# Side-chain choices for a minibinder against PTEN

A binder must displace water from its target, covering nonpolar groups while leaving charged and polar groups with suitable partners. The site studied here posed both problems together, because its helices, strands and loops mixed aromatic and aliphatic side chains with acidic and basic ones. The target was the phosphatase tensin-type domain of PTEN from Dictyostelium discoideum, and the binder had 67 residues.

Target sequence: RRYQKNGYDLDLAYITDNIVAMGFPSEKVEGVFRNPMKDVQRFLDQYHKDHFKVYNLCSERVYDHSKFYGRVGYYPFDDHNAPQFEMIDAFCRDVDAWMKEDSKNIAVIHCKAGKGRTGLMICCWLMYCGMWKNTEDSLRFYAALRTYNQKGVTIPSQIRYVGYFGRSIRES

Starting binder: DEPEVNNALVEFTQRAIADPGGNRSAAARIFRVVLGHDFSERFMRDFIRRIRANPELSEVFDEVLAE

Structure prediction before any mutation:
């Protein structure tokens, strides 16, 4: 799903009122599906000024964190793979701490395409924060809001790791 | 315009409110994100009609609209 309002055309979707999934914010001129860095910056400054933190999950691409005022969490793992389990937990604690600083705060999560790796971390967060207790509900909810075809997190190892994390929360 | 997506979002609000202890906050968050998305007018009319059929969800929805 895209954000196509008020002159914006971004590969970006709200999953909740305080969780945003997007494609990589790039300064390069690329083909279809690019998110221009300046447009992403303008969007976030217009609607969430001083209240956003960006989470880069890409192992393959980075940008200067000053692009987002130094408010960038870096939790990289390879495309089509699951991260180290400890990284999921660290990500969720980071987002939790950020959310607790101010009720207006949002987390903006991206990888390259902003679907699979981003979905893994967002689905884990939705269970961590208590919105969903069931792994299937978290996966289905993410897919419904991020995609038109309901294919959010599709890589088997990524789905399994969302399940492992959900179990670890329920059993702790 | 996806009937499956509409069904899923309605089901999620129903599950959120029916859970032991009731999670009105989760239902409200779903309503906020749906209202902010670019879903079609037809989609929204169907969604709202189905939410209004459940008195408890209808109450939460009115609270969100009053924000």
């Amino acid at each position: 799903r895209r954000y196509q309002k008020n002159g914006y055309d971004l590969d970006l979707a709200y999953i909740t009122d305080n969780i945003v999934a997007m494609g990589f914010p790039s300064e390069k001129v690329e083909g279809v599906f690019r998110n221009p860095m300046k447009d992403v910056q303008r969007f976030l400054d217009q609607y969430h000024k001083d209240h956003f933190k960006v989470y880069n999950l890409c192992s393959e691409r980075v940008y200067d964190h000053s692009k987002f005022y130094g408010r960038v969490g870096y939790y990289p793992f390879d495309d089509h793979n699951a991260p180290q389990f400890e990284m999921i937990d660290a990500f969720c604690r980071d987002v939790d701490a950020w959310m607790k600083e101010d009720s207006k705060n949002i987390a903006v999560i991206h990888c390259k395409a902003g679907k699979g790796r981003t979905g893994l971390m967002i689905c884990c967060w939705l269970m961590y924060c208590g919105m969903w207790k069931n792994t299937e509900d978290s996966l289905r909810f993410y897919a419904a809001l991020r995609t038109y075809n309901q294919k959010g997190v599709t890589i088997p190892s990524q789905i399994r790791y969302v399940g492992y994390f959900g179990r670890s929360i329920r059993e702790s | 315009d996806e009937p499956e997506v509409n069904n899923a979002l309605v089901e999620f609000t129903q599950r959120a409110i029916a859970d032991p202890g009731g999670n009105r906050s989760a239902a409200a968050r779903i309503f906020r994100v749906v209202l902010g998305h670019d879903f079609s007018e037809r989609f929204m009319r169907d969604f709202i009609r189905r939410i209004r059929a459940n008195p408890e969800l209808s109450e939460v929805f009115d609270e969100v609209l009053a924000e």

All structures and binding effects here were model predictions, and experiments might show something different. Each trial was made on, and compared with, the baseline, meaning the best design up to that point. Substitutions always refer to the binder.

## 1. R15K

In helix 1, binder R15 formed a salt bridge with target D137 but lay near the like charge of target R140. For the R15K variant, the interface was predicted to bind far better, and it became the baseline.

Lysine kept both charge interactions and also packed against target D137. Its smaller charged group may have fitted more easily in this design, although that modest contact change hardly explained so large a gain.

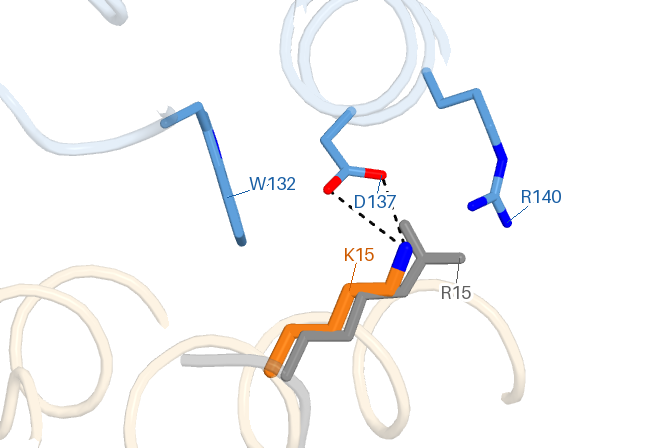
R15K is shown with the old side chain in gray, the new one in orange, and target W132, D137 and R140 in blue. Throughout, dashed lines are the polar contacts of just the one model drawn; the text goes by what most predictions agree on, which may be fewer bonds.

## 2. K15E

This trial reversed the charge of binder K15, the partner of target D137. Under K15E, predicted affinity moved sharply downward, so lysine stayed.

The binder could no longer be placed on the target with confidence. Glutamate probably turned attraction to target D137 into repulsion, for which the nearby target R140 did not compensate.

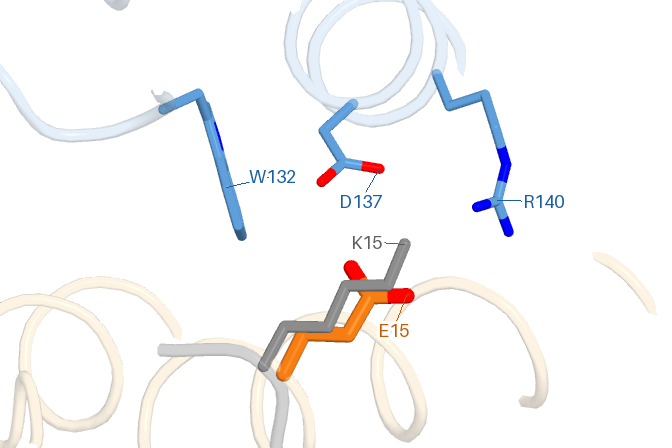
K15E is shown beside target W132, D137 and R140.

## 3. D38Q

Binder loop residue D38 only grazed target Q4 and K5. For the D38Q variant, binding was expected to be probably weaker than the baseline's, and aspartate was retained.

Glutamine packed against both residues and hydrogen-bonded to the backbone of target Q4. Elsewhere, contacts with target M131 appeared, while salt bridges to target K133 and D17 disappeared. The losses may have outweighed the gains.

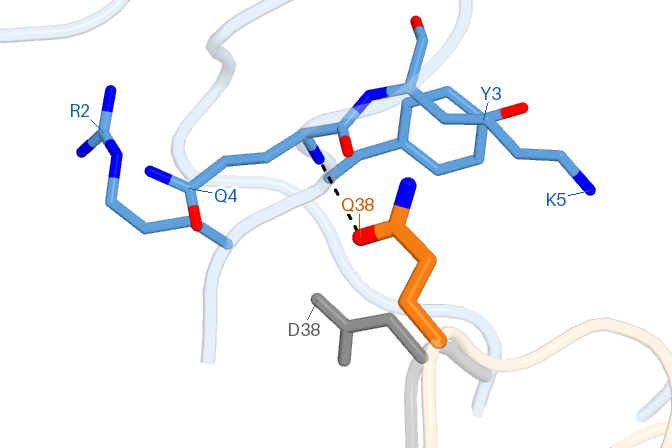
D38Q is shown with target R2, Y3, Q4 and K5.

## 4. E11D/F12L

In helix 1, binder E11 formed a salt bridge with target R140, and binder F12 lay against target W132, D137, R140 and F141. With E11D/F12L, computed binding went up, and both substitutions were carried forward.

The smaller side chains kept the same partners. Binder A8 now reached target R140, binder L9 reached target A144, and binder K15 no longer sat close to the charge of target R140. The helix may have settled more comfortably, but neither substitution could be credited alone.

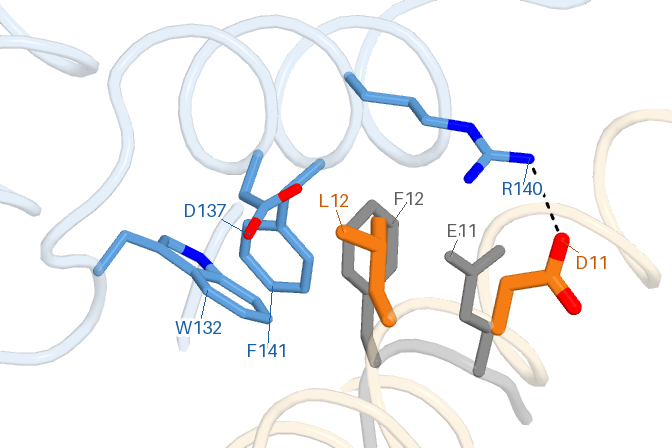
E11D/F12L is shown with target W132, D137, R140 and F141.

## 5. G36L

Binder G36, in helix 2, hydrogen-bonded through its backbone to target K5. With G36L, the binder ended up binding slightly better in the predictions, and leucine joined the baseline.

The backbone bond survived, and the new side chain rested against target Y14 and D17. Covering surface that glycine could not reach probably supplied the small benefit.

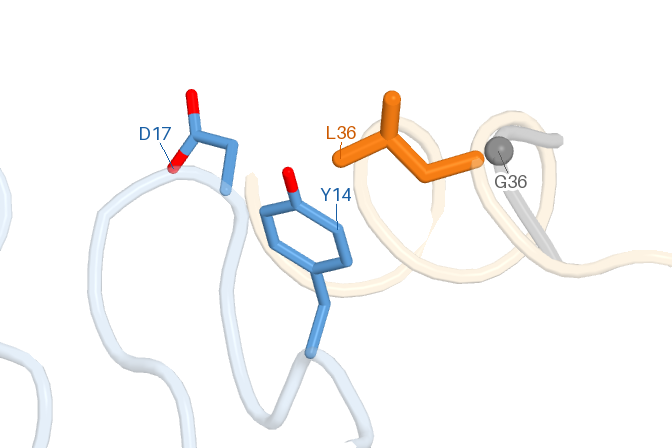
G36L is shown beside target Y14 and D17.

## 6. R32H/H37L

Binder R32, in helix 2, packed against target D17. Binder loop residue H37 hydrogen-bonded to the backbone of target Y14 and touched target L145. When R32H/H37L was introduced, modelled binding declined, and the pair was dropped.

Binder H32 still met target D17, but the leucine only brushed target Y14 and L145. Its side chain could not replace the histidine's hydrogen bond, a plausible cost, although R32H may also have contributed.

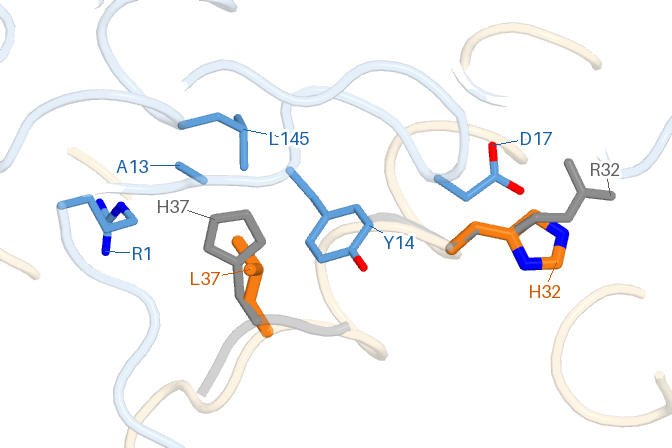
R32H/H37L is shown with target R1, A13, Y14, D17 and L145.

## 7. H37T/F39W

Binder H37, the partner of target Y14 and L145, was now replaced together with binder F39, a loop residue lying against target R1. For the H37T/F39W variant, the interface was predicted to bind worse, and the baseline stood.

Tryptophan maintained contact with target R1. Threonine, though polar, missed the bond to target Y14 and scarcely reached target L145. This again suggested that histidine's reach and hydrogen bonding mattered, without isolating them.

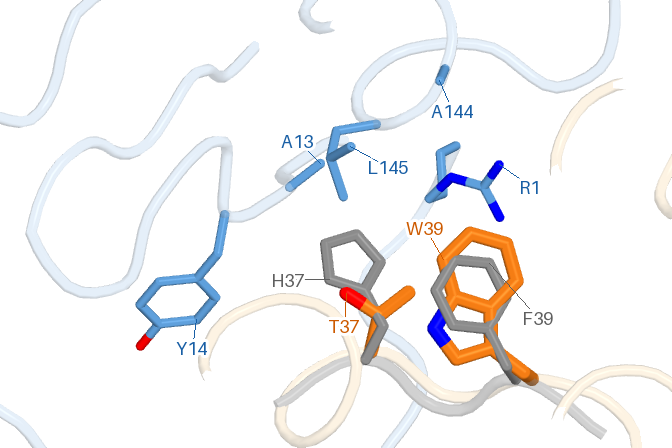
H37T/F39W is shown with target R1, A13, Y14, A144 and L145.

## 8. D11Q

This substitution removed the charge from binder D11, which formed a salt bridge with target R140. Under D11Q, predicted affinity hardly moved, and aspartate remained.

Glutamine hydrogen-bonded to the same arginine. A neutral polar partner apparently sufficed, perhaps because it cost less to separate from water.

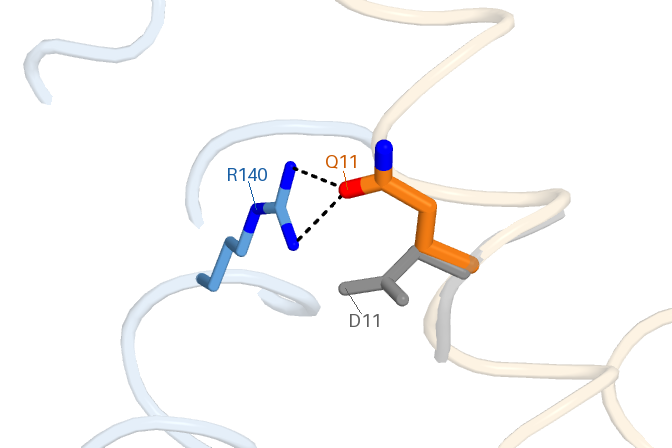
D11Q is shown beside target R140.

## 9. I30N

In helix 2, binder I30 nestled against target M131, W132 and F141. For the I30N variant, binding was expected to be weaker than the baseline's, so isoleucine was kept.

Of those target partners, asparagine retained only F141. Its polar amide was probably a poor match for this largely nonpolar patch.

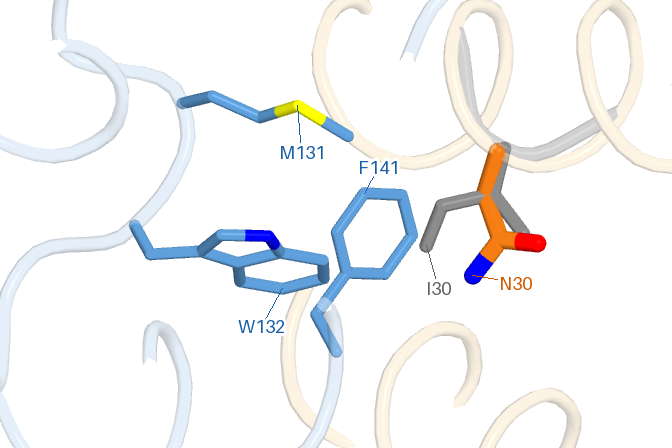
I30N is shown with target M131, W132 and F141.

## 10. A8T/K15R/D19E

In helix 1, binder A8 touched target R140 and binder K15 paired with target D137, while binder loop residue D19 had no lasting contact. With A8T/K15R/D19E, computed binding went up, and all three entered the baseline.

Threonine kept the packing and added a hydrogen bond to target Q150, while glutamate merely skimmed target K133. Arginine packed and paired with target D137, though near the like charge of target R140. Since lysine had been strongly favored in trial 1, the other substitutions may have offset a cost of arginine, or arginine may have fitted the altered helix better.

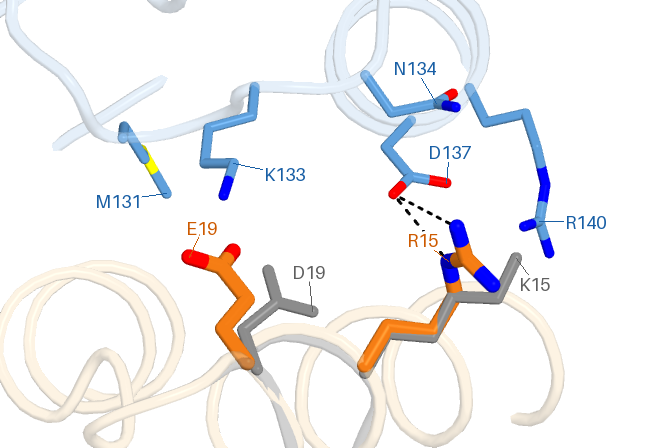
K15R and D19E are shown with target M131, K133, N134, D137 and R140.

## 11. A16I

Binder A16, in helix 1, rested against target W132. With A16I, the binder ended up binding about as well as before in the predictions, and alanine stayed.

Isoleucine also reached target M131, but binder N23 and R29 lost hydrogen bonds to target M131 and N18, respectively. The added packing and lost bonds may have cancelled out.

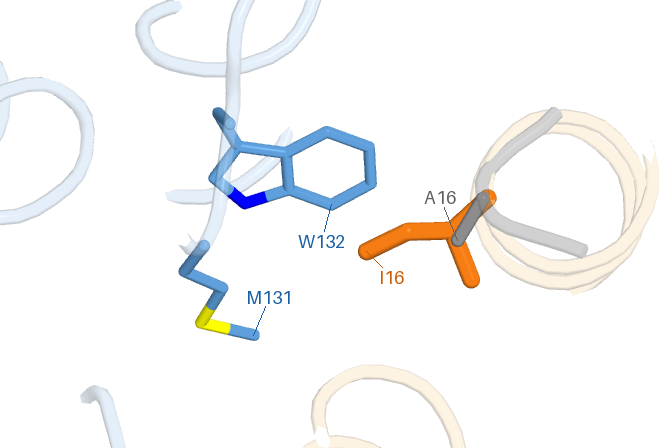
A16I is shown beside target M131 and W132.

## 12. L12F/R29H

Binder L12 sat among target W132, D137, R140 and F141. In helix 2, binder R29 hydrogen-bonded to target N18 and touched target M131. When L12F/R29H was introduced, modelled binding declined, and neither substitution was kept.

Phenylalanine had the same neighbors as leucine, and histidine hydrogen-bonded to target D17 in place of N18. Binder T8 lost its contacts with target R140 and Q150. The bulkier ring may have shifted helix 1, consistent with trial 4, but position 12 was never changed alone.

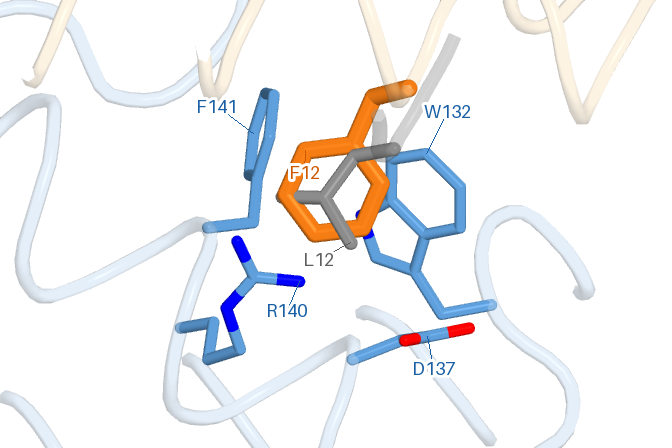
L12F is shown with target W132, D137, R140 and F141.

## 13. E19F

Binder loop residue E19 made only glancing contact with target K133. For the E19F variant, the interface was predicted to bind about the same, and the baseline was unchanged.

Phenylalanine found no stable partner. Tolerance of such different side chains suggested that this position contributed little.

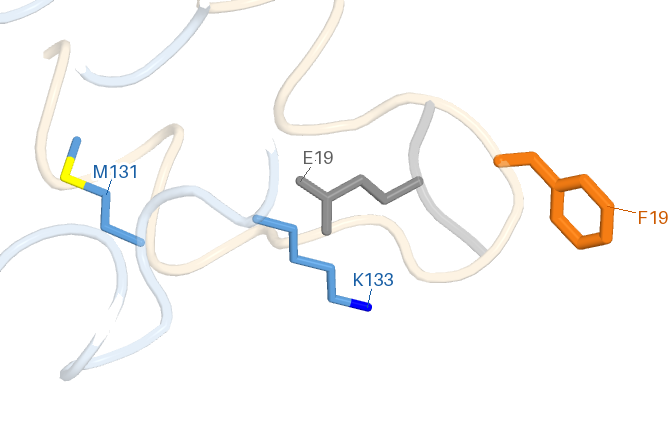
E19F is shown with target M131 and K133.

## 14. N23S/L36E

Binder loop residue N23 hydrogen-bonded to the backbone of target G130 and M131. Binder L36 covered target Y14 and D17, with its backbone bonded to target K5. Under N23S/L36E, predicted affinity moved downward, and the pair was set aside.

Serine made no persistent contact, and glutamate kept only the backbone bond. Serine may have been too short, and glutamate unwelcome near the acidic target D17. Either or both could have caused the decline.

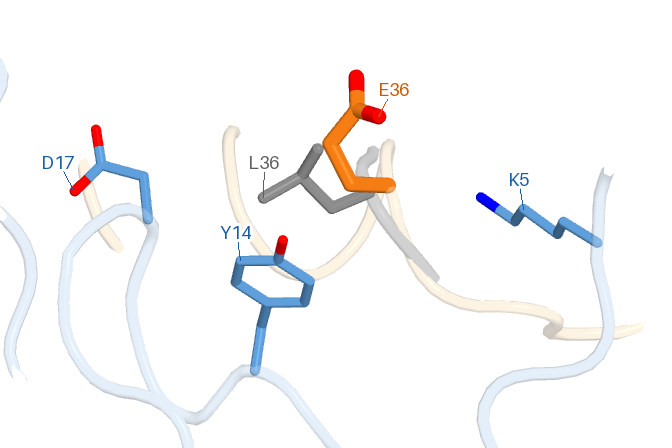
L36E is shown with target K5, Y14 and D17.

## 15. I30V

This substitution trimmed one carbon from binder I30, which contacted target M131, W132 and F141. For the I30V variant, binding was expected to be on par with the baseline's, and isoleucine remained.

Valine lost target M131 but still met target W132 and F141. Taken with I30N, this suggested that nonpolar contact with the aromatic rings mattered more than exact size.

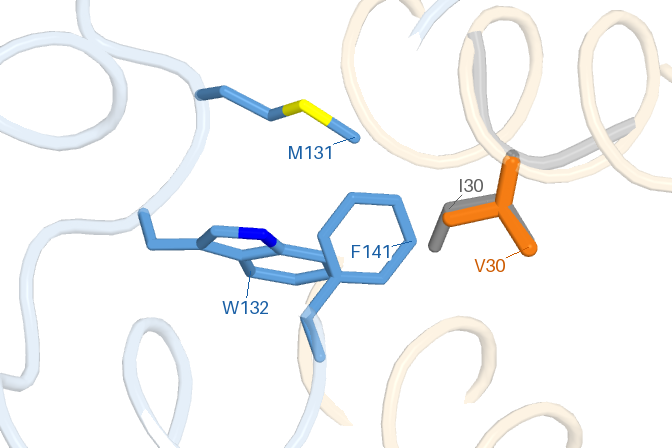
I30V is shown with target M131, W132 and F141.

## The resulting design and the target's preferences

The best design came from trial 10 and was predicted to bind far better than the start. It carried A8T/E11D/F12L/D19E/G36L, with position 15 back at arginine.

Final binder: DEPEVNNTLVDLTQRAIAEPGGNRSAAARIFRVVLLHDFSERFMRDFIRRIRANPELSEVFDEVLAE

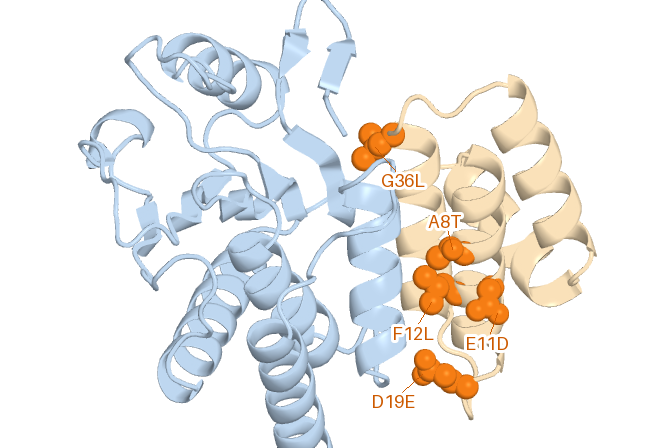
The whole final complex is shown with the target in pale blue, the binder in pale orange, and side chains that differ from the start as orange spheres.

The predictions favored a nonpolar center, with binder L9, L12, I30 and V33 covering target W132, F141, L145 and their neighbors. Binder position 30 accepted isoleucine or valine, and leucine at 36 added a little by reaching target Y14. Designs with leucine at 12 outranked those with phenylalanine, though always alongside another substitution.

Around that center, the predictions favored a positive side chain at binder position 15 for target D137, and an acid or amide at 11 for target R140. Hydrogen bonds from binder T8, N23, R29 and H37 accompanied the best design, but their individual worth remained unresolved. Binder positions 16 and 19 tolerated the larger residues tried.

The clearest things to avoid were a negative charge at binder position 15 and a polar amide at 30. Less directly, the predictions also argued against replacing binder H37, shortening binder N23, or placing an acid at binder position 36.